Side-chain preferences of a minibinder for phosphopantetheine adenylyltransferase

The target is bacterial phosphopantetheine adenylyltransferase: MTIKAIYPGTFDPVTNGHSDLIVRASKLFSEVIVGVAASPSKQPRFDLKQRVTMIEQVTKHLTNVTVVGFSGLLVDFAKQHQAKVLIRGLRAVSDFEYEFQLANMNRRLSPDLESVFLTPAEENSFISSTLVKEVALHHGDVGQFVHPIVKKALQQN

The starting design is a 63-residue minibinder: MNYLLVIVLRYEKLPDGGLKLVEPIIMKVNAESEEAIKIARSLIEKVIELHPDDEFVITIKLN

The site centres on a target strand, whose S115 and F117 form backbone hydrogen bonds with K28 and I26 in the binder's third strand. On one side, the binder's sheet meets the aromatic rings of target F96 and F100, near R107. On the other, its helix lies across target M1, I3, L28 and F29. Salt bridges join binder E23 to target R24 and binder E35 to target K84.

All structures and binding outcomes here are computed, and none has been measured. Each candidate is made from and compared with the working design, the best so far, and its mutations are kept only if they improve the prediction.

The first candidate is M1S+K38Q+L43V. The binder's own M1 grazes target R107, while in the helix K38 rests on target M1 and L43 on target L28, F29 and V116. The binder bearing these mutations is predicted to stick better than the start, and becomes the working design. S1 and Q38 keep the same partners, V43 retains only F29, and binder I39 gains target V85. The smaller valine may let the helix settle differently, though no single mutation can be credited.

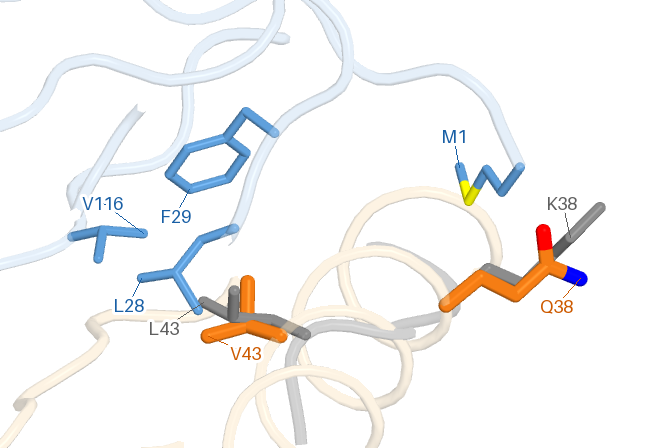
L43V and K38Q beside target M1, L28, F29 and V116, with old side chains gray, new ones orange and target residues blue. Only one of the repeated predictions is pictured each time, with dashes for its possible hydrogen bonds; only those that persist from model to model count as bonds in the text.

K28T replaces a third-strand lysine that lies against target F100, hydrogen-bonds to N104 and sits close to R107. If this mutation is made, binding is expected to be far better, so it is carried forward. T28 keeps only the backbone bond to target S115, and neighbouring V29 now meets target E114. Relief of repulsion between lysine and arginine probably outweighs the lost contacts.

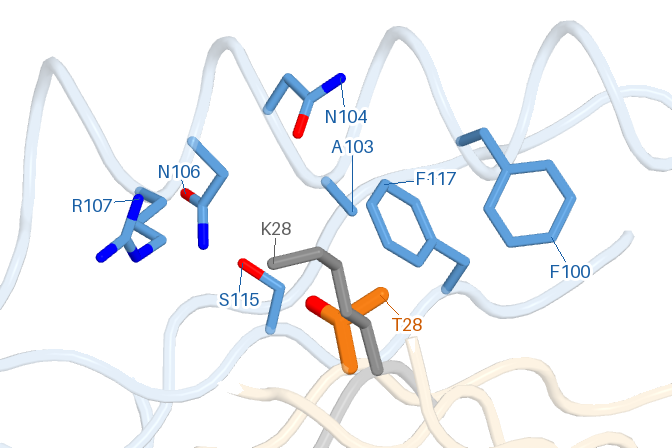
K28T among target F100, N104, R107 and S115.

I7Y+T28I changes a first-strand residue with no steady target contact, along with the threonine bonded to target S115. As a variant of the working design, it is a stronger predicted binder, and both mutations are kept. Y7 only brushes target F96, whereas I28 preserves the backbone bond and fits against target F100 and F117. An uncharged, nonpolar side chain beside these rings is the likelier source of the gain, although the two changes are not separated here.

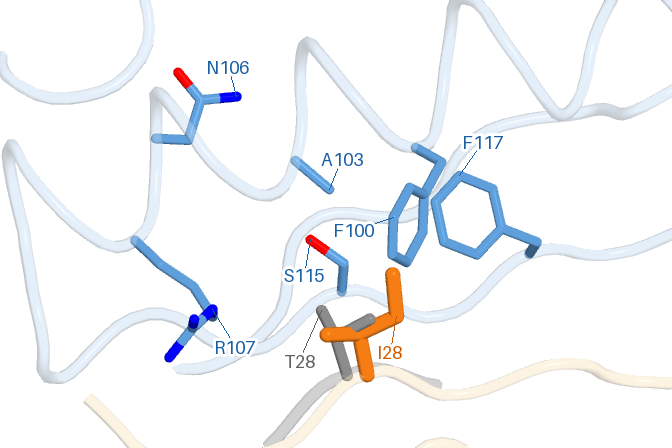
T28I beside target F100, R107, S115 and F117.

In I26M+I39Y, the strand isoleucine starts against target F96 and F117, and the helix isoleucine against target M1, I3 and V85. With the binder so altered, its modelled grip is greatly loosened. M26 keeps its partners and adds target L90, but Y39 trades V85 for K84, and binder E35 loses its packing against that lysine. The tyrosine ring may be too bulky for its place under the helix.

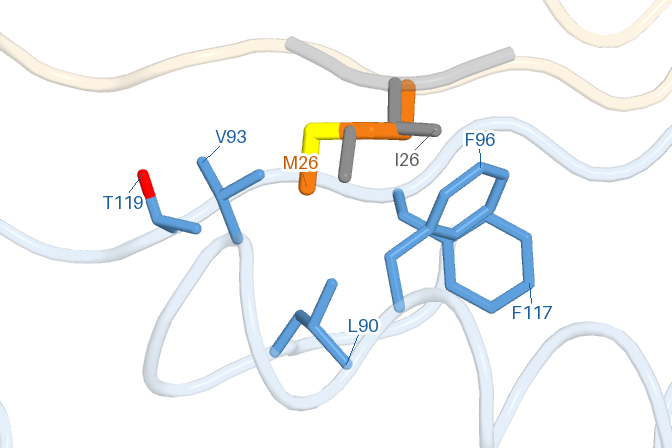
I26M with target L90, F96 and F117.

L5F+L50V alters a first-strand leucine that skims target F96 and a helix leucine resting on target K27. Put simply, the pair is predicted to make the binder stick less tightly. F5 reaches both F96 and F100 of the target, and V50 still meets K27, while binder V29 loses target E114. The added ring may shift the sheet, but the contacts give no clear cause.

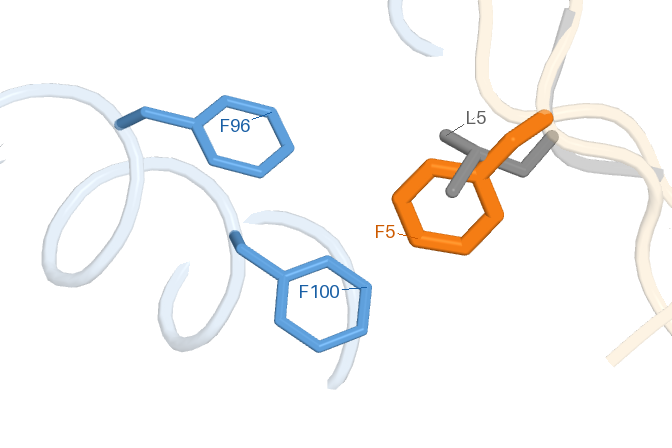
L5F next to target F96 and F100.

P24M+Q38E replaces a loop proline that touches and hydrogen-bonds to target T119, and the helix glutamine lying on target M1. The binder bearing both is computed to stick about as well as the working design, and neither is kept. M24 adds a backbone-to-backbone bond with T119, and E38 stays on M1. Binder E23 loses both its packing on target A121 and its closeness to the like-charged D20, so small gains and losses may cancel.

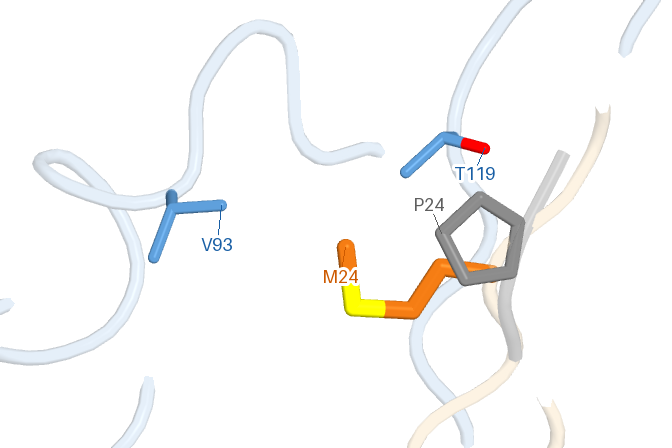
P24M near target V93 and T119.

Y7I+M27N removes the tyrosine grazing target F96 and the third-strand methionine that covers target V116. With these changes, predicted binding is far poorer. I7 has no steady partner, and N27 scarcely reaches target S115 and V116. A short polar amide is probably a poor substitute for methionine against valine, although the reversal at position 7 may contribute.

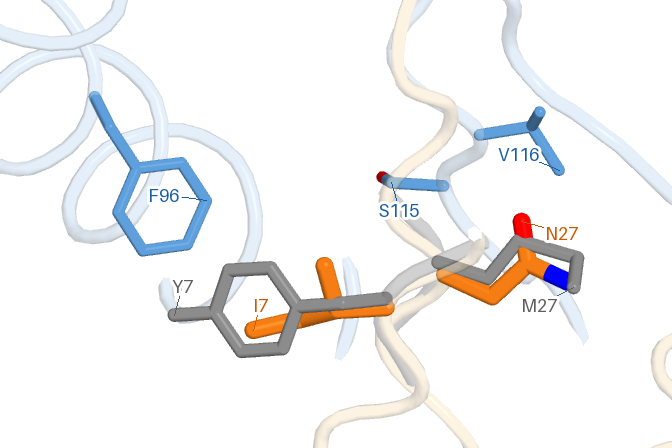
M27N and Y7I with target F96, S115 and V116.

Y7T+P24M+D53G changes the same tyrosine near target F96, the proline on target T119 and a loop aspartate with no steady contact. This variant is modelled as a roughly equally effective binder and is not carried forward. Neither T7 nor G53 engages the target, and M24 again adds its backbone bond. The tyrosine thus seems dispensable, which points toward positions 28 and 27 in the earlier candidates that also changed position 7.

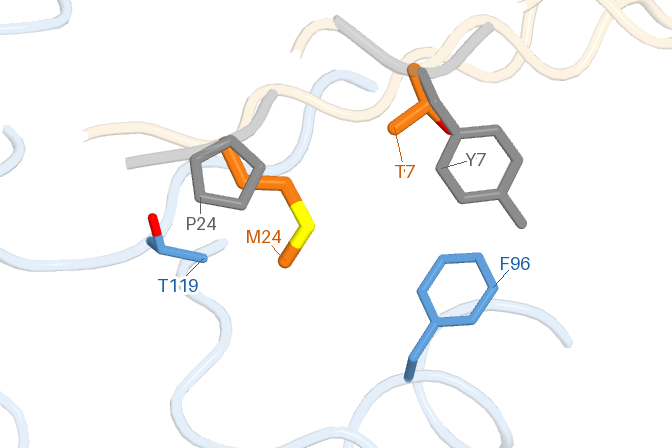
P24M and Y7T with target F96 and T119.

I26R+I39K puts positive charges where isoleucines meet target F96 and F117 from the strand, and target M1, I3 and V85 from the helix. The predicted grip is thereby loosened drastically. No reliable bound arrangement emerges, so new contacts cannot be described. The cost of burying charges against nonpolar surfaces is a plausible explanation.

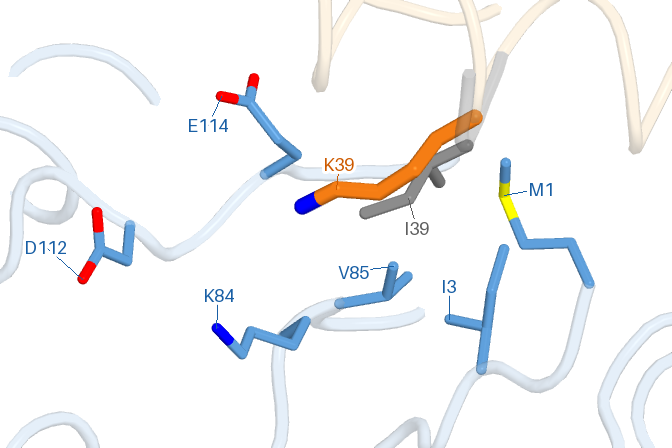
I39K with target M1, I3, K84 and V85.

V29E+I39W changes the third-strand valine touching target E114 and the isoleucine over target M1, I3 and V85. Together they are expected to make the binder stick far less tightly. The complex cannot be modelled with confidence. Glutamate could repel E114 and tryptophan could crowd the helix, but their shares are unknown.

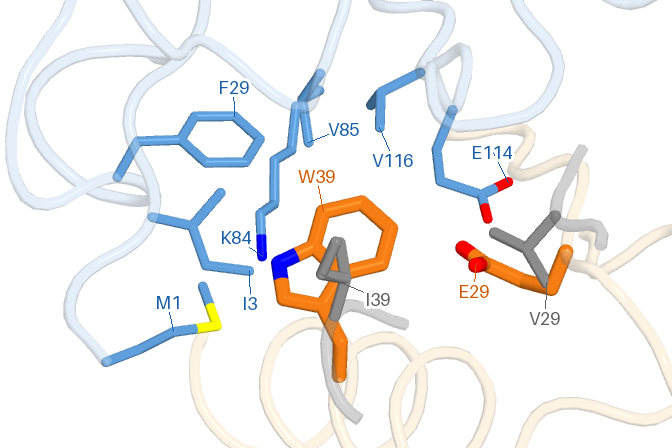
I39W and V29E among target M1, I3, V85 and E114.

E23M+V29G+N30F replaces the loop glutamate paired with target R24 and two strand residues that meet target E114, one by packing and one through its backbone. The binder bearing all three is predicted to stick far worse than the working design. M23 lies on target R24, P120 and A121 without a salt bridge, G29 hardly reaches E114, and F30 adds target R107 and P111. The lost charge pair and a flexible glycine in the pairing strand may outweigh the new packing.

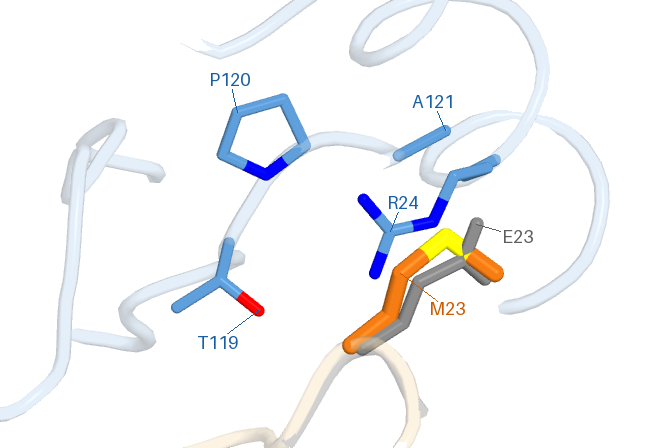
E23M beside target R24, P120 and A121.

I26W+I39E exchanges the isoleucine on target F96 and F117 and the one on target M1, I3 and V85. If both mutations are made, binding is expected to be much poorer. W26 retains its contacts and adds target L90, while E39 touches only target I3 and K84. The loss of nonpolar contact beneath the helix is a likely cause.

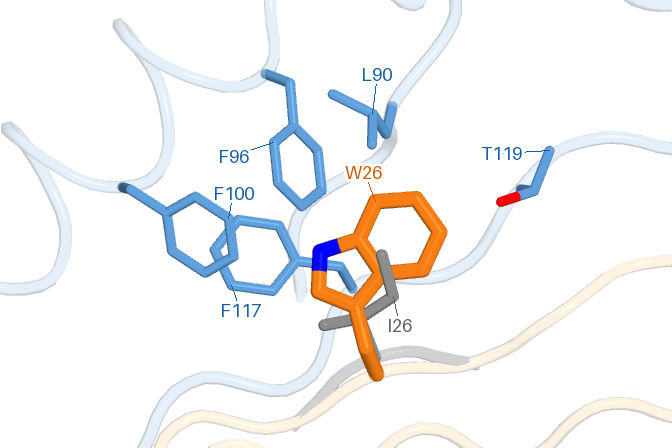
I26W among target L90, F96, F100 and F117.

I39E alone isolates the helix position over target M1, I3 and V85. As a variant of the working design, it is a far weaker predicted binder. E39 still touches M1 and I3 but exchanges V85 for target K84, forming no salt bridge. This mutation suffices for a large loss, probably because a carboxylate sheds water there without compensation. The effect of I26W in the preceding candidate therefore remains unknown.

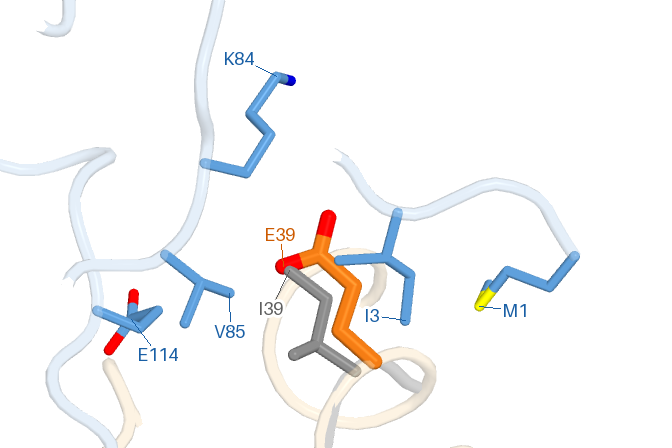
I39E beside target M1, I3, K84 and V85.

Q38E places the same charge one residue earlier, where glutamine rests on target M1. The computed grip stays about as it was, and the working design retains Q38. E38 holds that contact, and binder E35 also reaches target M1. Adjacent helix residues point in different directions, so position 38 presumably leaves its charge more exposed to water than position 39 does.

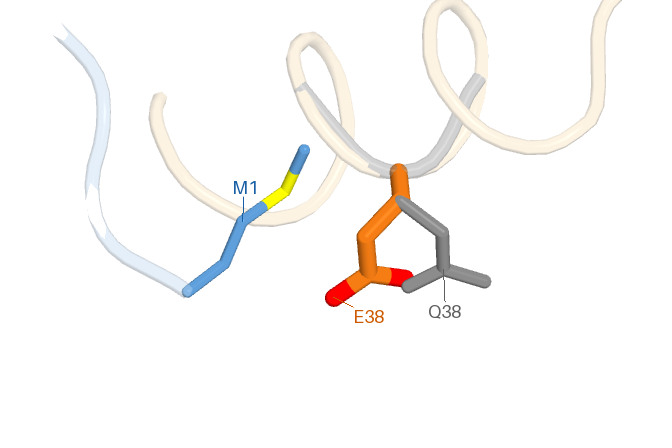
Q38E next to target M1.

P24M+Q38K+S42E alters the proline on target T119, the glutamine on target M1 and a helix serine just reaching target I3. The combination is predicted to make the binder stick less tightly. M24 adds its backbone bond, K38 draws back from M1, E42 presses on M1 and I3, and binder I39 loses target V85. Since P24M is tolerated in other candidates, the helix changes are the likelier cause.

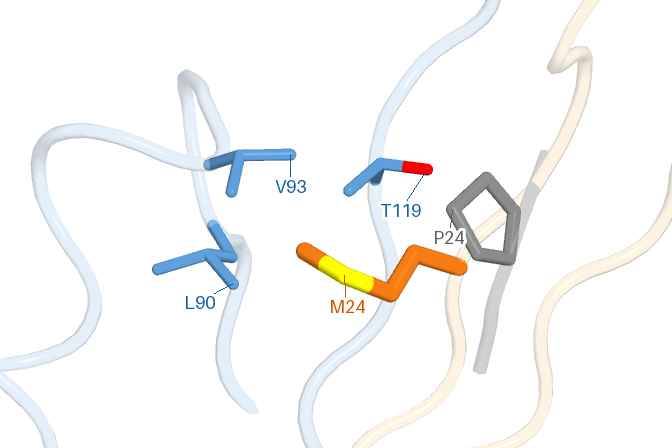
P24M with target L90, V93 and T119.

I25K+I39V changes a third-strand isoleucine lying on target L118 and shortens the one spanning target M1, I3 and V85. The binder bearing this pair sticks far worse in the prediction. K25 touches target L28 as well as L118, but V39 reaches only I3. An underfilled helix contact and a charge among leucines could each contribute.

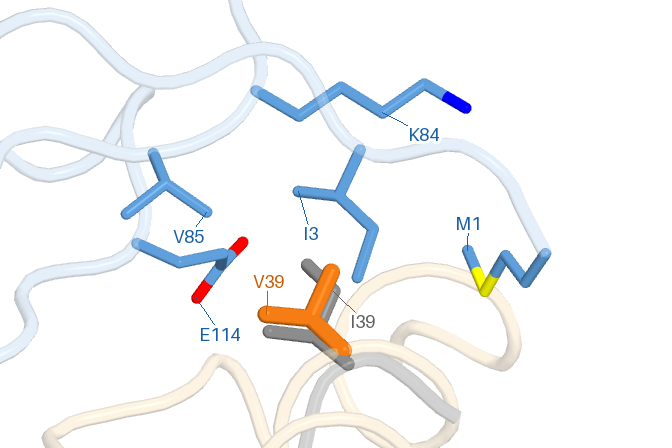
I39V with target M1, I3 and V85.

M27W enlarges the strand residue resting on target V116. If this single mutation is made, modelled binding is far poorer. W27 still meets V116, but binder V29 loses target E114, and binder I39 shifts from target V85 to K84. The rigid indole seems to displace its neighbours where flexible methionine fits among them.

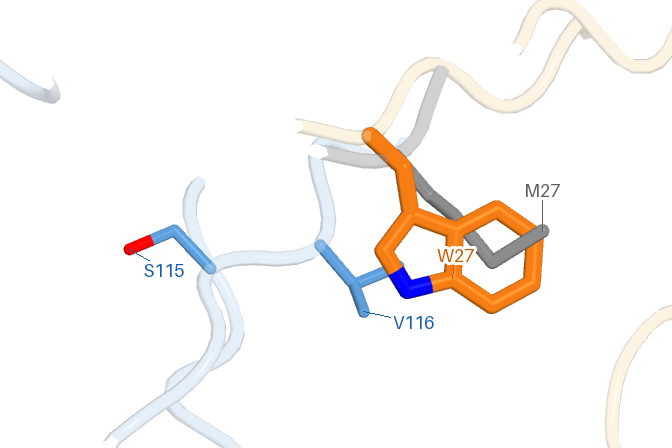
M27W beside target S115 and V116.

N30Y+I39W replaces the asparagine whose backbone bonds to target E114 and the isoleucine on target M1, I3 and V85. The binder's predicted grip is thereby much loosened. Y30 gives up that bond for one to target N104 and leans on R107, while W39 spreads over target I3, V85, E114 and V116. Binder Y3, V29 and E35 all lose packing, suggesting that the large rings make their contacts at the expense of the surrounding fit.

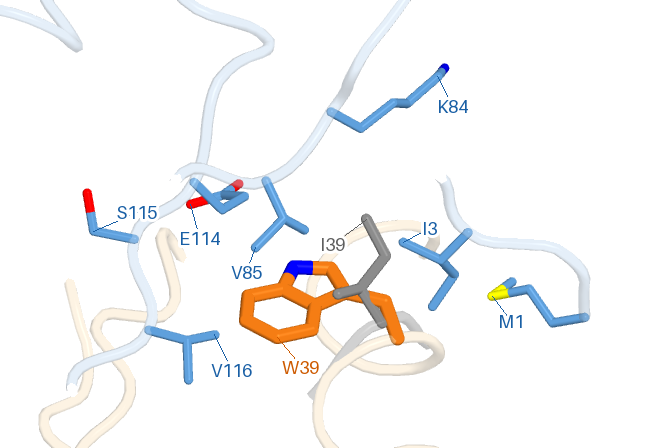
I39W among target I3, V85, E114 and V116.

E23I+S42A replaces the loop glutamate, which pairs with target R24 near D20 and A121, and the serine grazing target I3. Put simply, the binder is expected to stick less tightly. I23 touches target R24 and T119, A42 only skims target M1 and I3, and binder I39 loses target V85. The salt bridge may be worth more than relief from D20's like charge, though S42A could share in the loss.

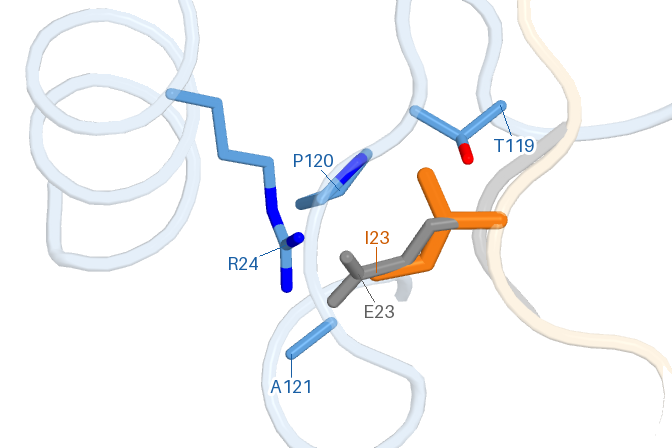
E23I beside target R24, T119, P120 and A121.

The best design overall is the third candidate, which carries M1S+I7Y+K28I+K38Q+L43V relative to the start. It has a confidently modelled interface and is predicted to bind far better than the starting design.

Its sequence is: SNYLLVYVLRYEKLPDGGLKLVEPIIMIVNAESEEAIQIARSVIEKVIELHPDDEFVITIKLN

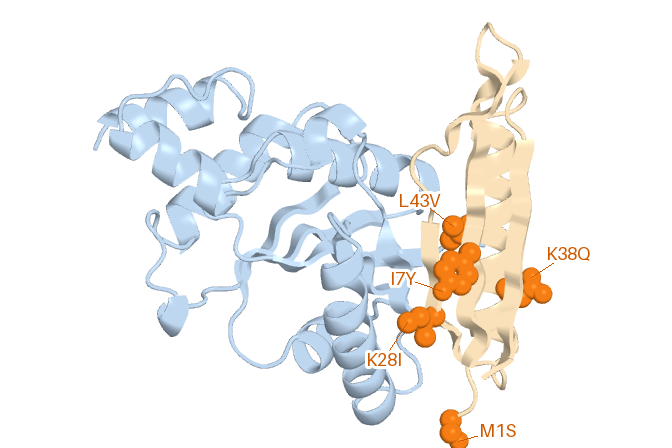
The whole final complex, with the target pale blue, the binder pale orange and side chains that differ from the start as orange spheres.

The predictions favor a binder strand paired with target S115 and F117, flanked by nonpolar side chains of moderate size. Binder position 28 does best uncharged near target R107, with isoleucine reaching F100 and F117. Position 27 suits methionine against target V116: tryptophan fares badly alone, as does asparagine in combination. Binder I25, I26 and V29 complete the strand's packing, though their replacements appear only alongside other mutations.

On the helix, the predictions favor isoleucine at position 39, covering target M1, I3 and V85. Every candidate that changes it fares far worse, whether the replacement is charged, aromatic or smaller, although only glutamate is tested alone. Valine at 43 and serine at 42 belong to the preferred combination, as does a glutamate at 23 paired with target R24. Binder positions 7, 24, 38 and 53 tolerate some variation. The things to avoid are a positive charge at 28, charge on the nonpolar patch beneath 39, and bulky rings that disturb their neighbours' contacts.